The target is a MoaD/ThiS family protein from an unclassified Brevundimonas.

Target sequence: MGPYTLTVFYKGQPGVAETAHATRAPEVLAKIAELLEKHKGCERIRVSSLNAHLFTVDCHGNTVEE

Starting nanobody (VHH) sequence: ELQLVESGGGLVQAGGSLTVSCAASGFTFSRWAMGWSRQAPGKERELVAGIDPLGMTTYADTVKGRFTISRDNAKNTLYLQMNSLKPEDTAMYYCARMKNTLDLPEDNVDYWGQGTQVTVSG

Backbone model:
Amino acid sequence: MGPYTLTVFYKGQPGVAETAHATRAPEVLAKIAELLEKHKGCERIRVSSLNAHLFTVDCHGNTVEE
Amino acid sequence: ELQLVESGGGLVQAGGSLTVSCAASGFTFSRWAMGWSRQAPGKERELVAGIDPLGMTTYADTVKGRFTISRDNAKNTLYLQMNSLKPEDTAMYYCARMKNTLDLPEDNVDYWGQGTQVTVSG
């Protein structure tokens, strides 16, 4: 289990739809692409490290301000 | 309001070094991919370096090994260290904020700074 956690959320759905992990920074970018393909209707993917929020992307991979 | 303010440009001799800086404000700097582009007279704008929120970097082949992009998220500042400068590196250098870390950088910019001029003589 790496230091990065990716959490997937859908609009109107309470809670986390999926949690994924990555050990290294390049793996995070690859994992985002994988999750966006798997979760085509998702609202956001939140990226964290050690419980600290790093950044969030929308369903197109664009940075969003939470 | 969103601002990107470049500084540190100037005149240097070929073979010399220079660091340009970009002060960012009006957004959460640490959450955005950032980059440096340049435009020489009569040429198209060219992305030369990019850095994502996780610190991963990308360089154009024309500058790889000579230029180093870095960021200081605590100071909301982006840097470009340029070494072994050539006359061909003469250009206006622009700080850029990227829309997306997954797309190619050249059409991925959503905001440009005003630029800082770098002139390499010799």

All structures and binding outcomes here are predicted by computer rather than measured.

With the mutation Thr101Val in CDR3 (numbering is sequential along each chain), the nanobody is predicted to bind more strongly than the starting design. Threonine only grazes the target's Leu29 and Gly61. Valine packs against the target's strand residues Phe55 and Val57 and makes a main-chain hydrogen bond with its Gly61, although binder Asn100 loses its own bond to that glycine. Exchanging a hydroxyl for a methyl probably suits this nonpolar patch. This candidate becomes the template, the design on which further mutations are made and judged.

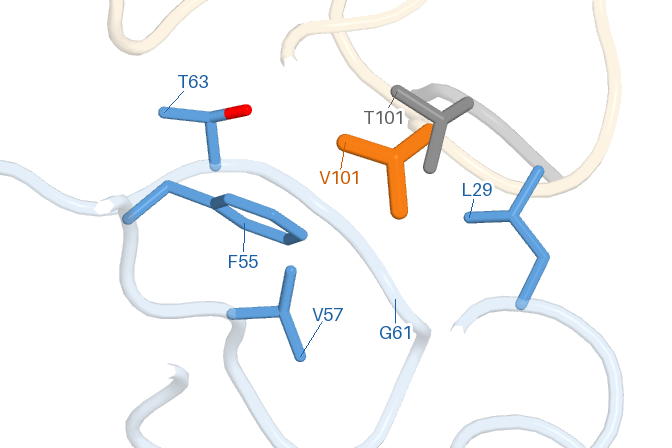
Thr101Val beside target Leu29, Phe55, Val57 and Gly61, with the old side chain gray, the new one orange and target residues blue. Only one of the repeated predictions is pictured each time, with dashes for its possible hydrogen bonds; the description keeps to bonds found in a majority of the models.

Pro53Ala/Leu102Asp appears to impair predicted binding severely. In the template, Pro53 of CDR2 rests on target Phe55, and Leu102 of CDR3 lies against Leu29, Ile32 and Ala33 of a target helix. The candidate cannot be placed reliably on the target. A carboxylate on that hydrophobic surface is a plausible cause, but its effect cannot be separated from the loss of proline. The template stands.

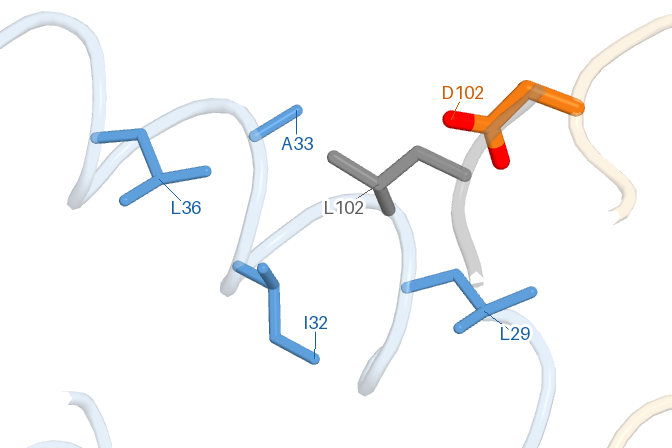
Leu102Asp, laid onto the template's pose, near target Leu29, Ile32, Ala33 and Leu36.

As far as modelled binding goes, Asp52Tyr/Leu54Tyr is about neutral. In CDR2, Tyr52 packs against target Leu29, which the aspartate only brushed. Tyr54 keeps the leucine's contacts with target Ala25, Val28 and Phe55 and also reaches Tyr4 and Leu29. The wider contact brings no evident gain, and neither mutation is kept.

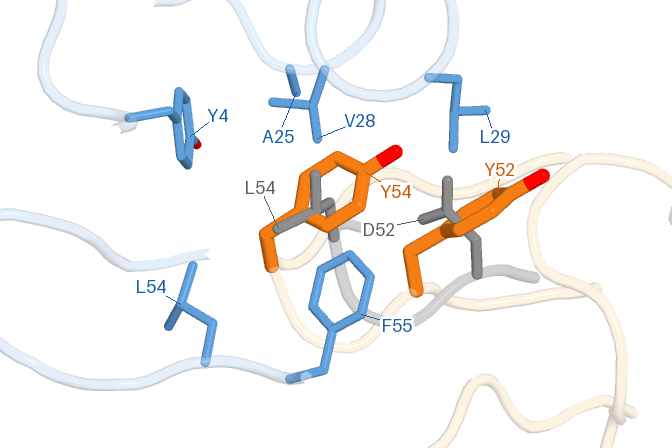
Asp52Tyr/Leu54Tyr among target Tyr4, Ala25, Val28, Leu29 and Phe55.

Predicted affinity increases following Arg31Ala in CDR1. Arginine hydrogen-bonds to target His53, lies against His53 and Phe55, and forms a salt bridge with Glu65. Alanine retains the Phe55 contact and bonds through its backbone to target Thr63, while binder Thr28 gains hydrogen bonds to target Glu65. The charged group may have cost more to desolvate and hold in place than its interactions repaid. This candidate becomes the template.

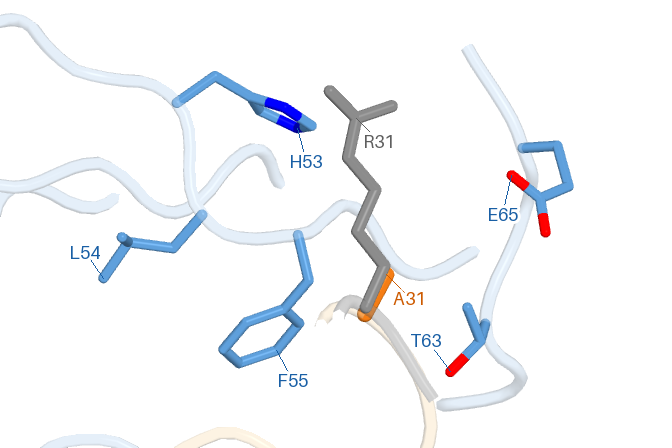
Arg31Ala with target His53, Phe55, Thr63 and Glu65.

Once Leu102Asn is introduced, the nanobody is expected to bind far more loosely. Where leucine packs against target Leu29, Ile32 and Ala33, asparagine scarcely reaches Leu29 and Ile32. Since this mutation comes alone, it suggests that the helix needs a nonpolar partner for which a small amide is no substitute. Leucine stays.

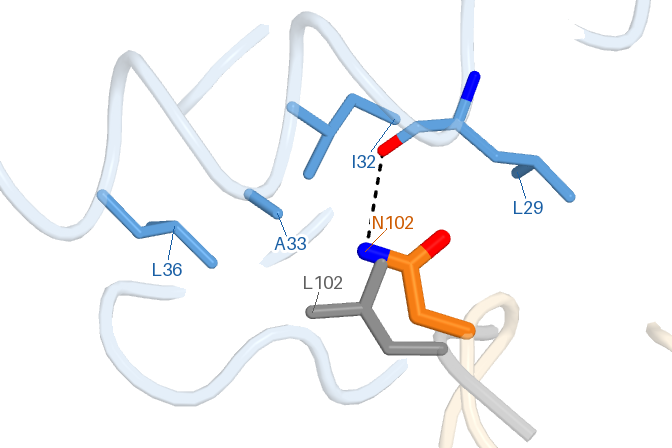
Leu102Asn facing target Leu29, Ile32, Ala33 and Leu36.

The computed effect of Met56Ile on binding, judged against the template, is roughly neutral. Either CDR2 side chain covers Ala25 and Pro26 of the target helix, so this spot seems to accept both straight and branched hydrophobic groups. The template keeps methionine.

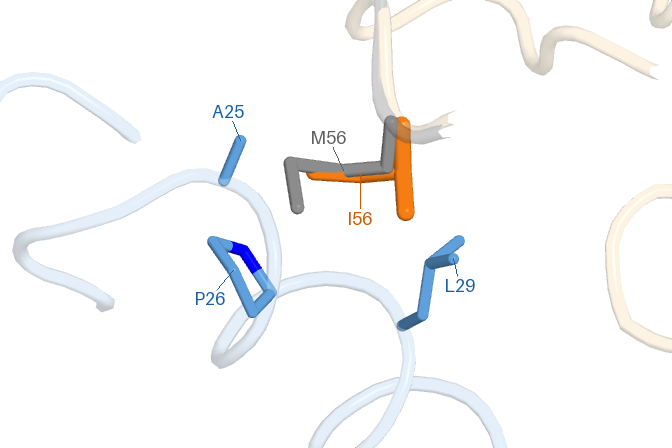
Met56Ile next to target Ala25, Pro26 and Leu29.

If CDR1 is mutated by Thr28Gly/Trp32Arg, the nanobody is predicted to bind much less strongly. Thr28 and Trp32 both hydrogen-bond to target Glu65, and the indole lies against Thr63 and Glu65. Glycine hardly meets Glu65, and arginine keeps only the Thr63 contact, forming no salt bridge despite its charge. Losing the hold on Glu65 probably matters, though neither mutation can be blamed alone. Both are dropped.

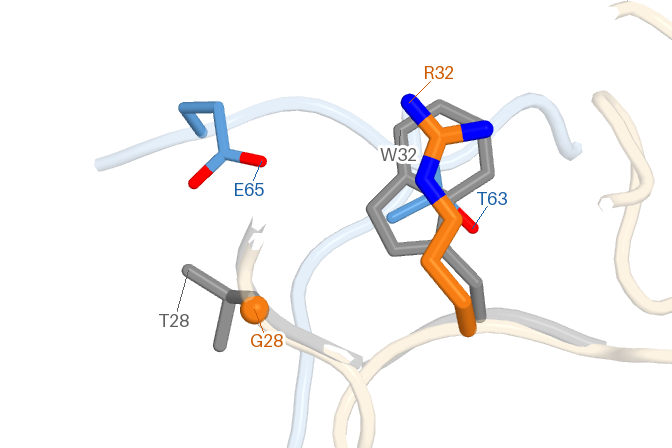
Thr28Gly/Trp32Arg with target Thr63 and Glu65.

Pro53Ile/Asn100Ser appears to weaken modelled binding greatly. In the template, Pro53 contacts target Phe55, while Asn100 of CDR3 rests on target Gly61 and hydrogen-bonds to Asn62 and the His60 backbone. No dependable bound arrangement emerges for the candidate, so the damage cannot be assigned to either site. The template is unchanged.

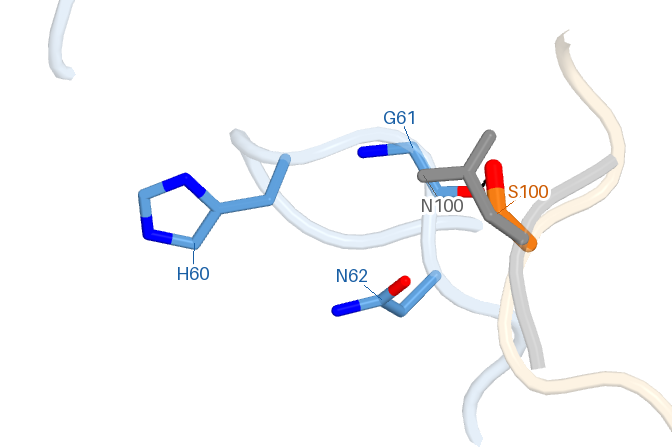
Asn100Ser beside target His60, Gly61 and Asn62.

For predicted binding, Asn100Phe is detrimental. The ring lies against target Gly61 and Asn62 but cannot make the amide's hydrogen bonds. Elsewhere, binder Ala31 loses its bond to target Thr63, and CDR2 contacts with target Leu29 shift. With changes spread across the loops, the contacts do not single out a cause. The mutation is not kept.

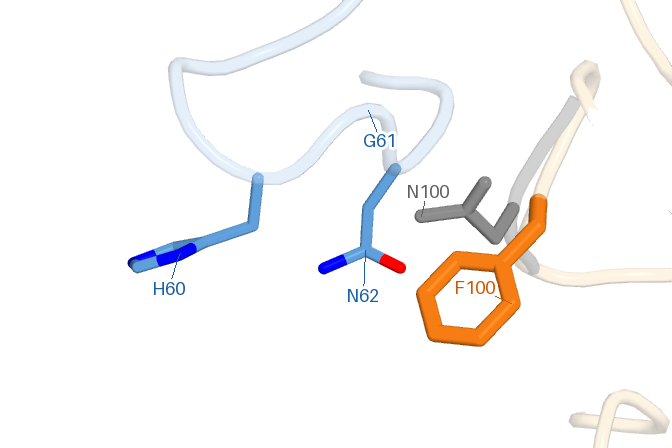
Asn100Phe against target His60, Gly61 and Asn62.

Computed affinity rises following Met98Ile/Asp107Ser. Neither CDR3 position makes lasting contact with the target, before or after. Elsewhere, binder Met56 regains contact with target Leu29, and binder Asn100 recovers its bond to the target's Gly61 backbone. An indirect effect on loop shape is possible, but direct contacts do not explain the gain. The pair enters the template together.

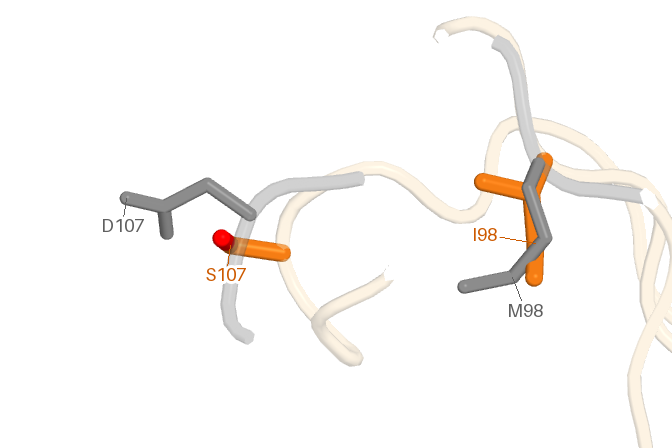
Met98Ile/Asp107Ser, with no target residue close enough to be drawn.

Once it carries Val101Ala, the nanobody is predicted to hold the target far more loosely. Valine packs against target Phe55 and Val57 and pairs its backbone with Gly61, whereas the alanine candidate has no well-defined placement. Taken with the threonine comparison, this suggests that the site needs both bulk and nonpolar character. Valine remains.

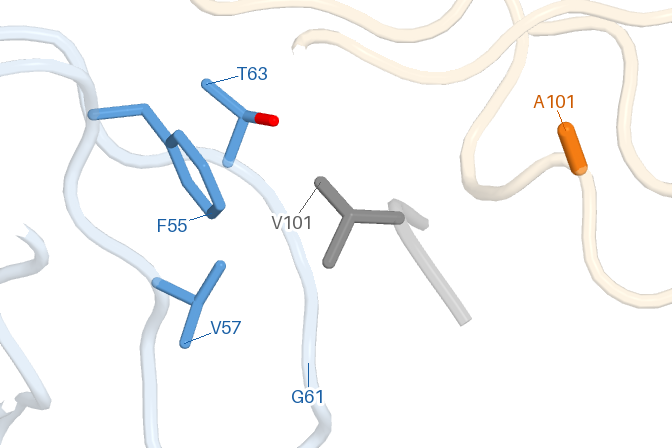
Val101Ala, laid onto the template's pose, with target Phe55, Val57, Gly61 and Thr63.

The effect of Phe27Pro/Asp52Asn is a reduction in predicted binding. Proline loses the faint contact between CDR1's Phe27 and target Glu65, and Asn52 only skims target Leu29, against which Asp52 packs in this template. The backbone bonds from binder Thr28 and Ala31 to target Glu65 and Thr63 also disappear. Proline may distort CDR1, but its part is not isolated. Neither mutation is retained.

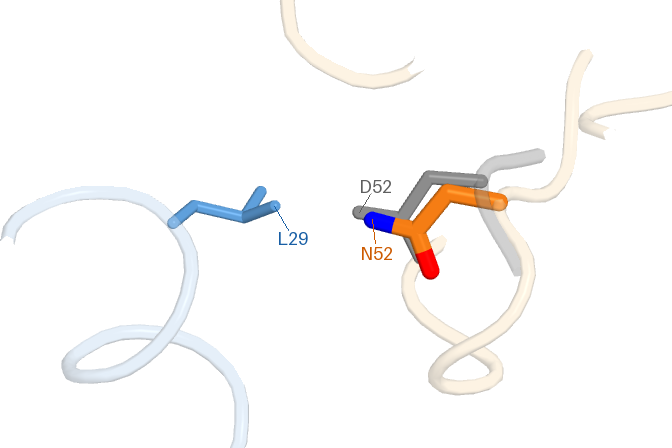
Asp52Asn near target Leu29.

If the template is mutated by Ala31Ser, it is expected to bind about as strongly. Serine preserves the contact with target Phe55 and the backbone bond to Thr63, and adds a hydrogen bond to the backbone of the target's Leu54. That bond may merely repay the cost of taking a hydroxyl out of water. Alanine stays.

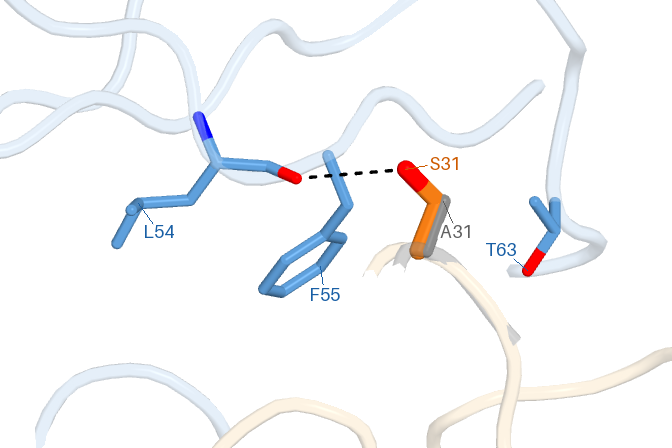
Ala31Ser with target Leu54, Phe55 and Thr63.

Asn100His/Pro105Ser appears to improve modelled binding. Histidine still rests on target Gly61 and bonds to the His60 backbone, but lacks asparagine's bonds to Gly61 and Asn62. Binder position 105, also in CDR3, has no persistent target contact in either form. The contacts do not account for the gain or show which mutation supplies it. Both pass into the template.

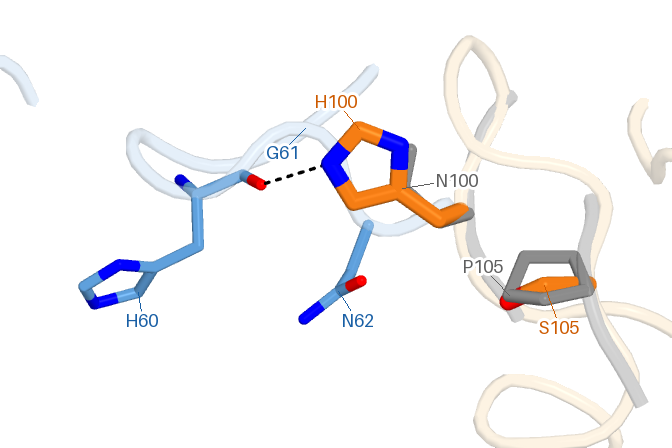
Asn100His/Pro105Ser with target His60, Gly61 and Asn62.

As far as predicted binding goes, His100Tyr is essentially neutral. Tyrosine keeps the packing against target Gly61 and gives up the bond to the His60 backbone. That bond therefore seems dispensable here, and ring size alone is unlikely to explain phenylalanine's result in an earlier template. Histidine is retained.

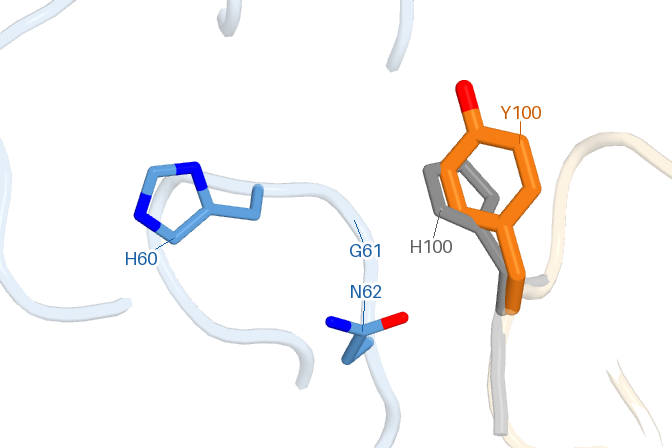
His100Tyr beside target His60, Gly61 and Asn62.

Computed affinity is approximately maintained following Phe27Val/Asp52Lys. Valine, like phenylalanine, only brushes target Glu65, and lysine lies against target Leu29 as aspartate does. Tolerance of this charge reversal suggests that binder position 52 has no strict need for an acid. The template stays as it is.

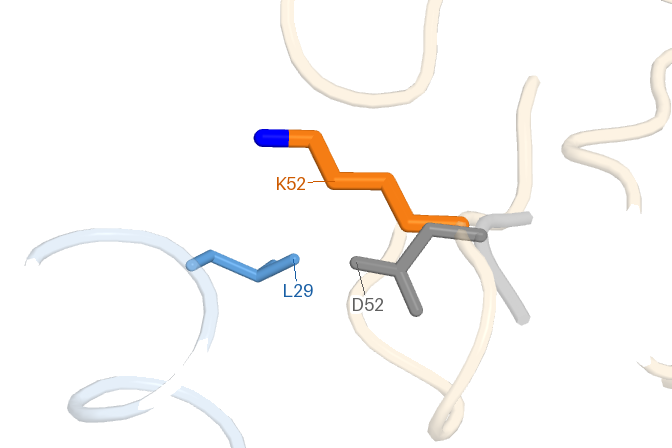
Asp52Lys next to target Leu29.

With Ala31Met in place, the nanobody is predicted to bind much as before. Methionine keeps the contact with target Phe55 and the backbone bond to Thr63, and reaches His53 as arginine did. A long side chain is thus accommodated, which points to arginine's charged group as its likelier drawback. The mutation is not carried forward.

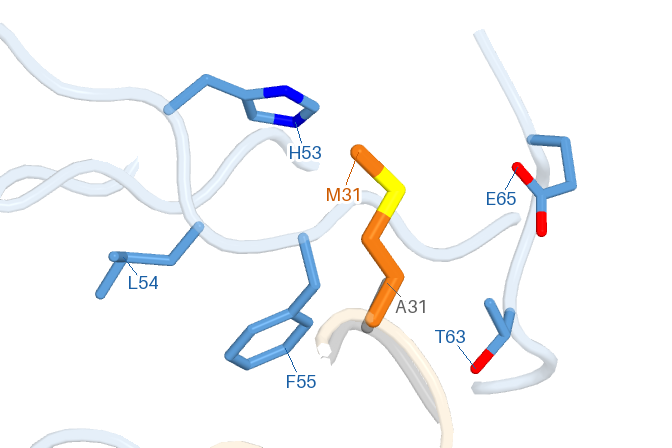
Ala31Met among target His53, Phe55, Thr63 and Glu65.

The best design overall carries Arg31Ala/Met98Ile/Asn100His/Thr101Val/Pro105Ser/Asp107Ser. It is predicted to bind far more strongly than the starting design, and its interface is modelled with confidence.

Final sequence: ELQLVESGGGLVQAGGSLTVSCAASGFTFSAWAMGWSRQAPGKERELVAGIDPLGMTTYADTVKGRFTISRDNAKNTLYLQMNSLKPEDTAMYYCARIKHVLDLSESNVDYWGQGTQVTVSG

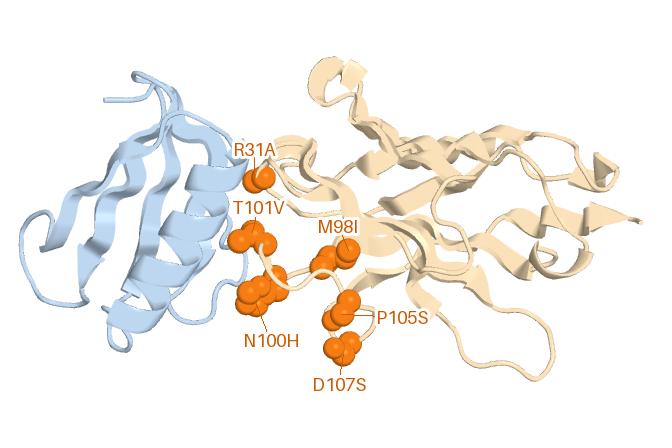
The whole final complex, with the target pale blue, the binder pale orange and the side chains that differ from the start as orange spheres.

The predictions favor a binder that covers this target's nonpolar strand and helix surfaces with aliphatic side chains: valine at 101 against target Phe55 and Val57, and leucine at 102 against target Leu29, Ile32 and Ala33. Binder Pro53, Leu54 and Met56 extend that cover, with some latitude at 54 and 56. Along the target's loop, the favored design pairs the backbones of its Lys99 and Val101 with target Thr63 and Gly61, and holds target Glu65 through Thr28 and Trp32. Binder position 31 does best uncharged, as alanine, serine or methionine, and histidine and tyrosine serve about equally at 100. Met98Ile/Asp107Ser and Asn100His/Pro105Ser are supported only as pairs.

The predictions argue against alanine or threonine at 101, a small polar residue at 102, arginine at 31 and, in the template tested, phenylalanine at 100. Replacing Pro53, removing Thr28 and Trp32, or putting proline at 27 also calls for caution, although that evidence comes only from paired mutations.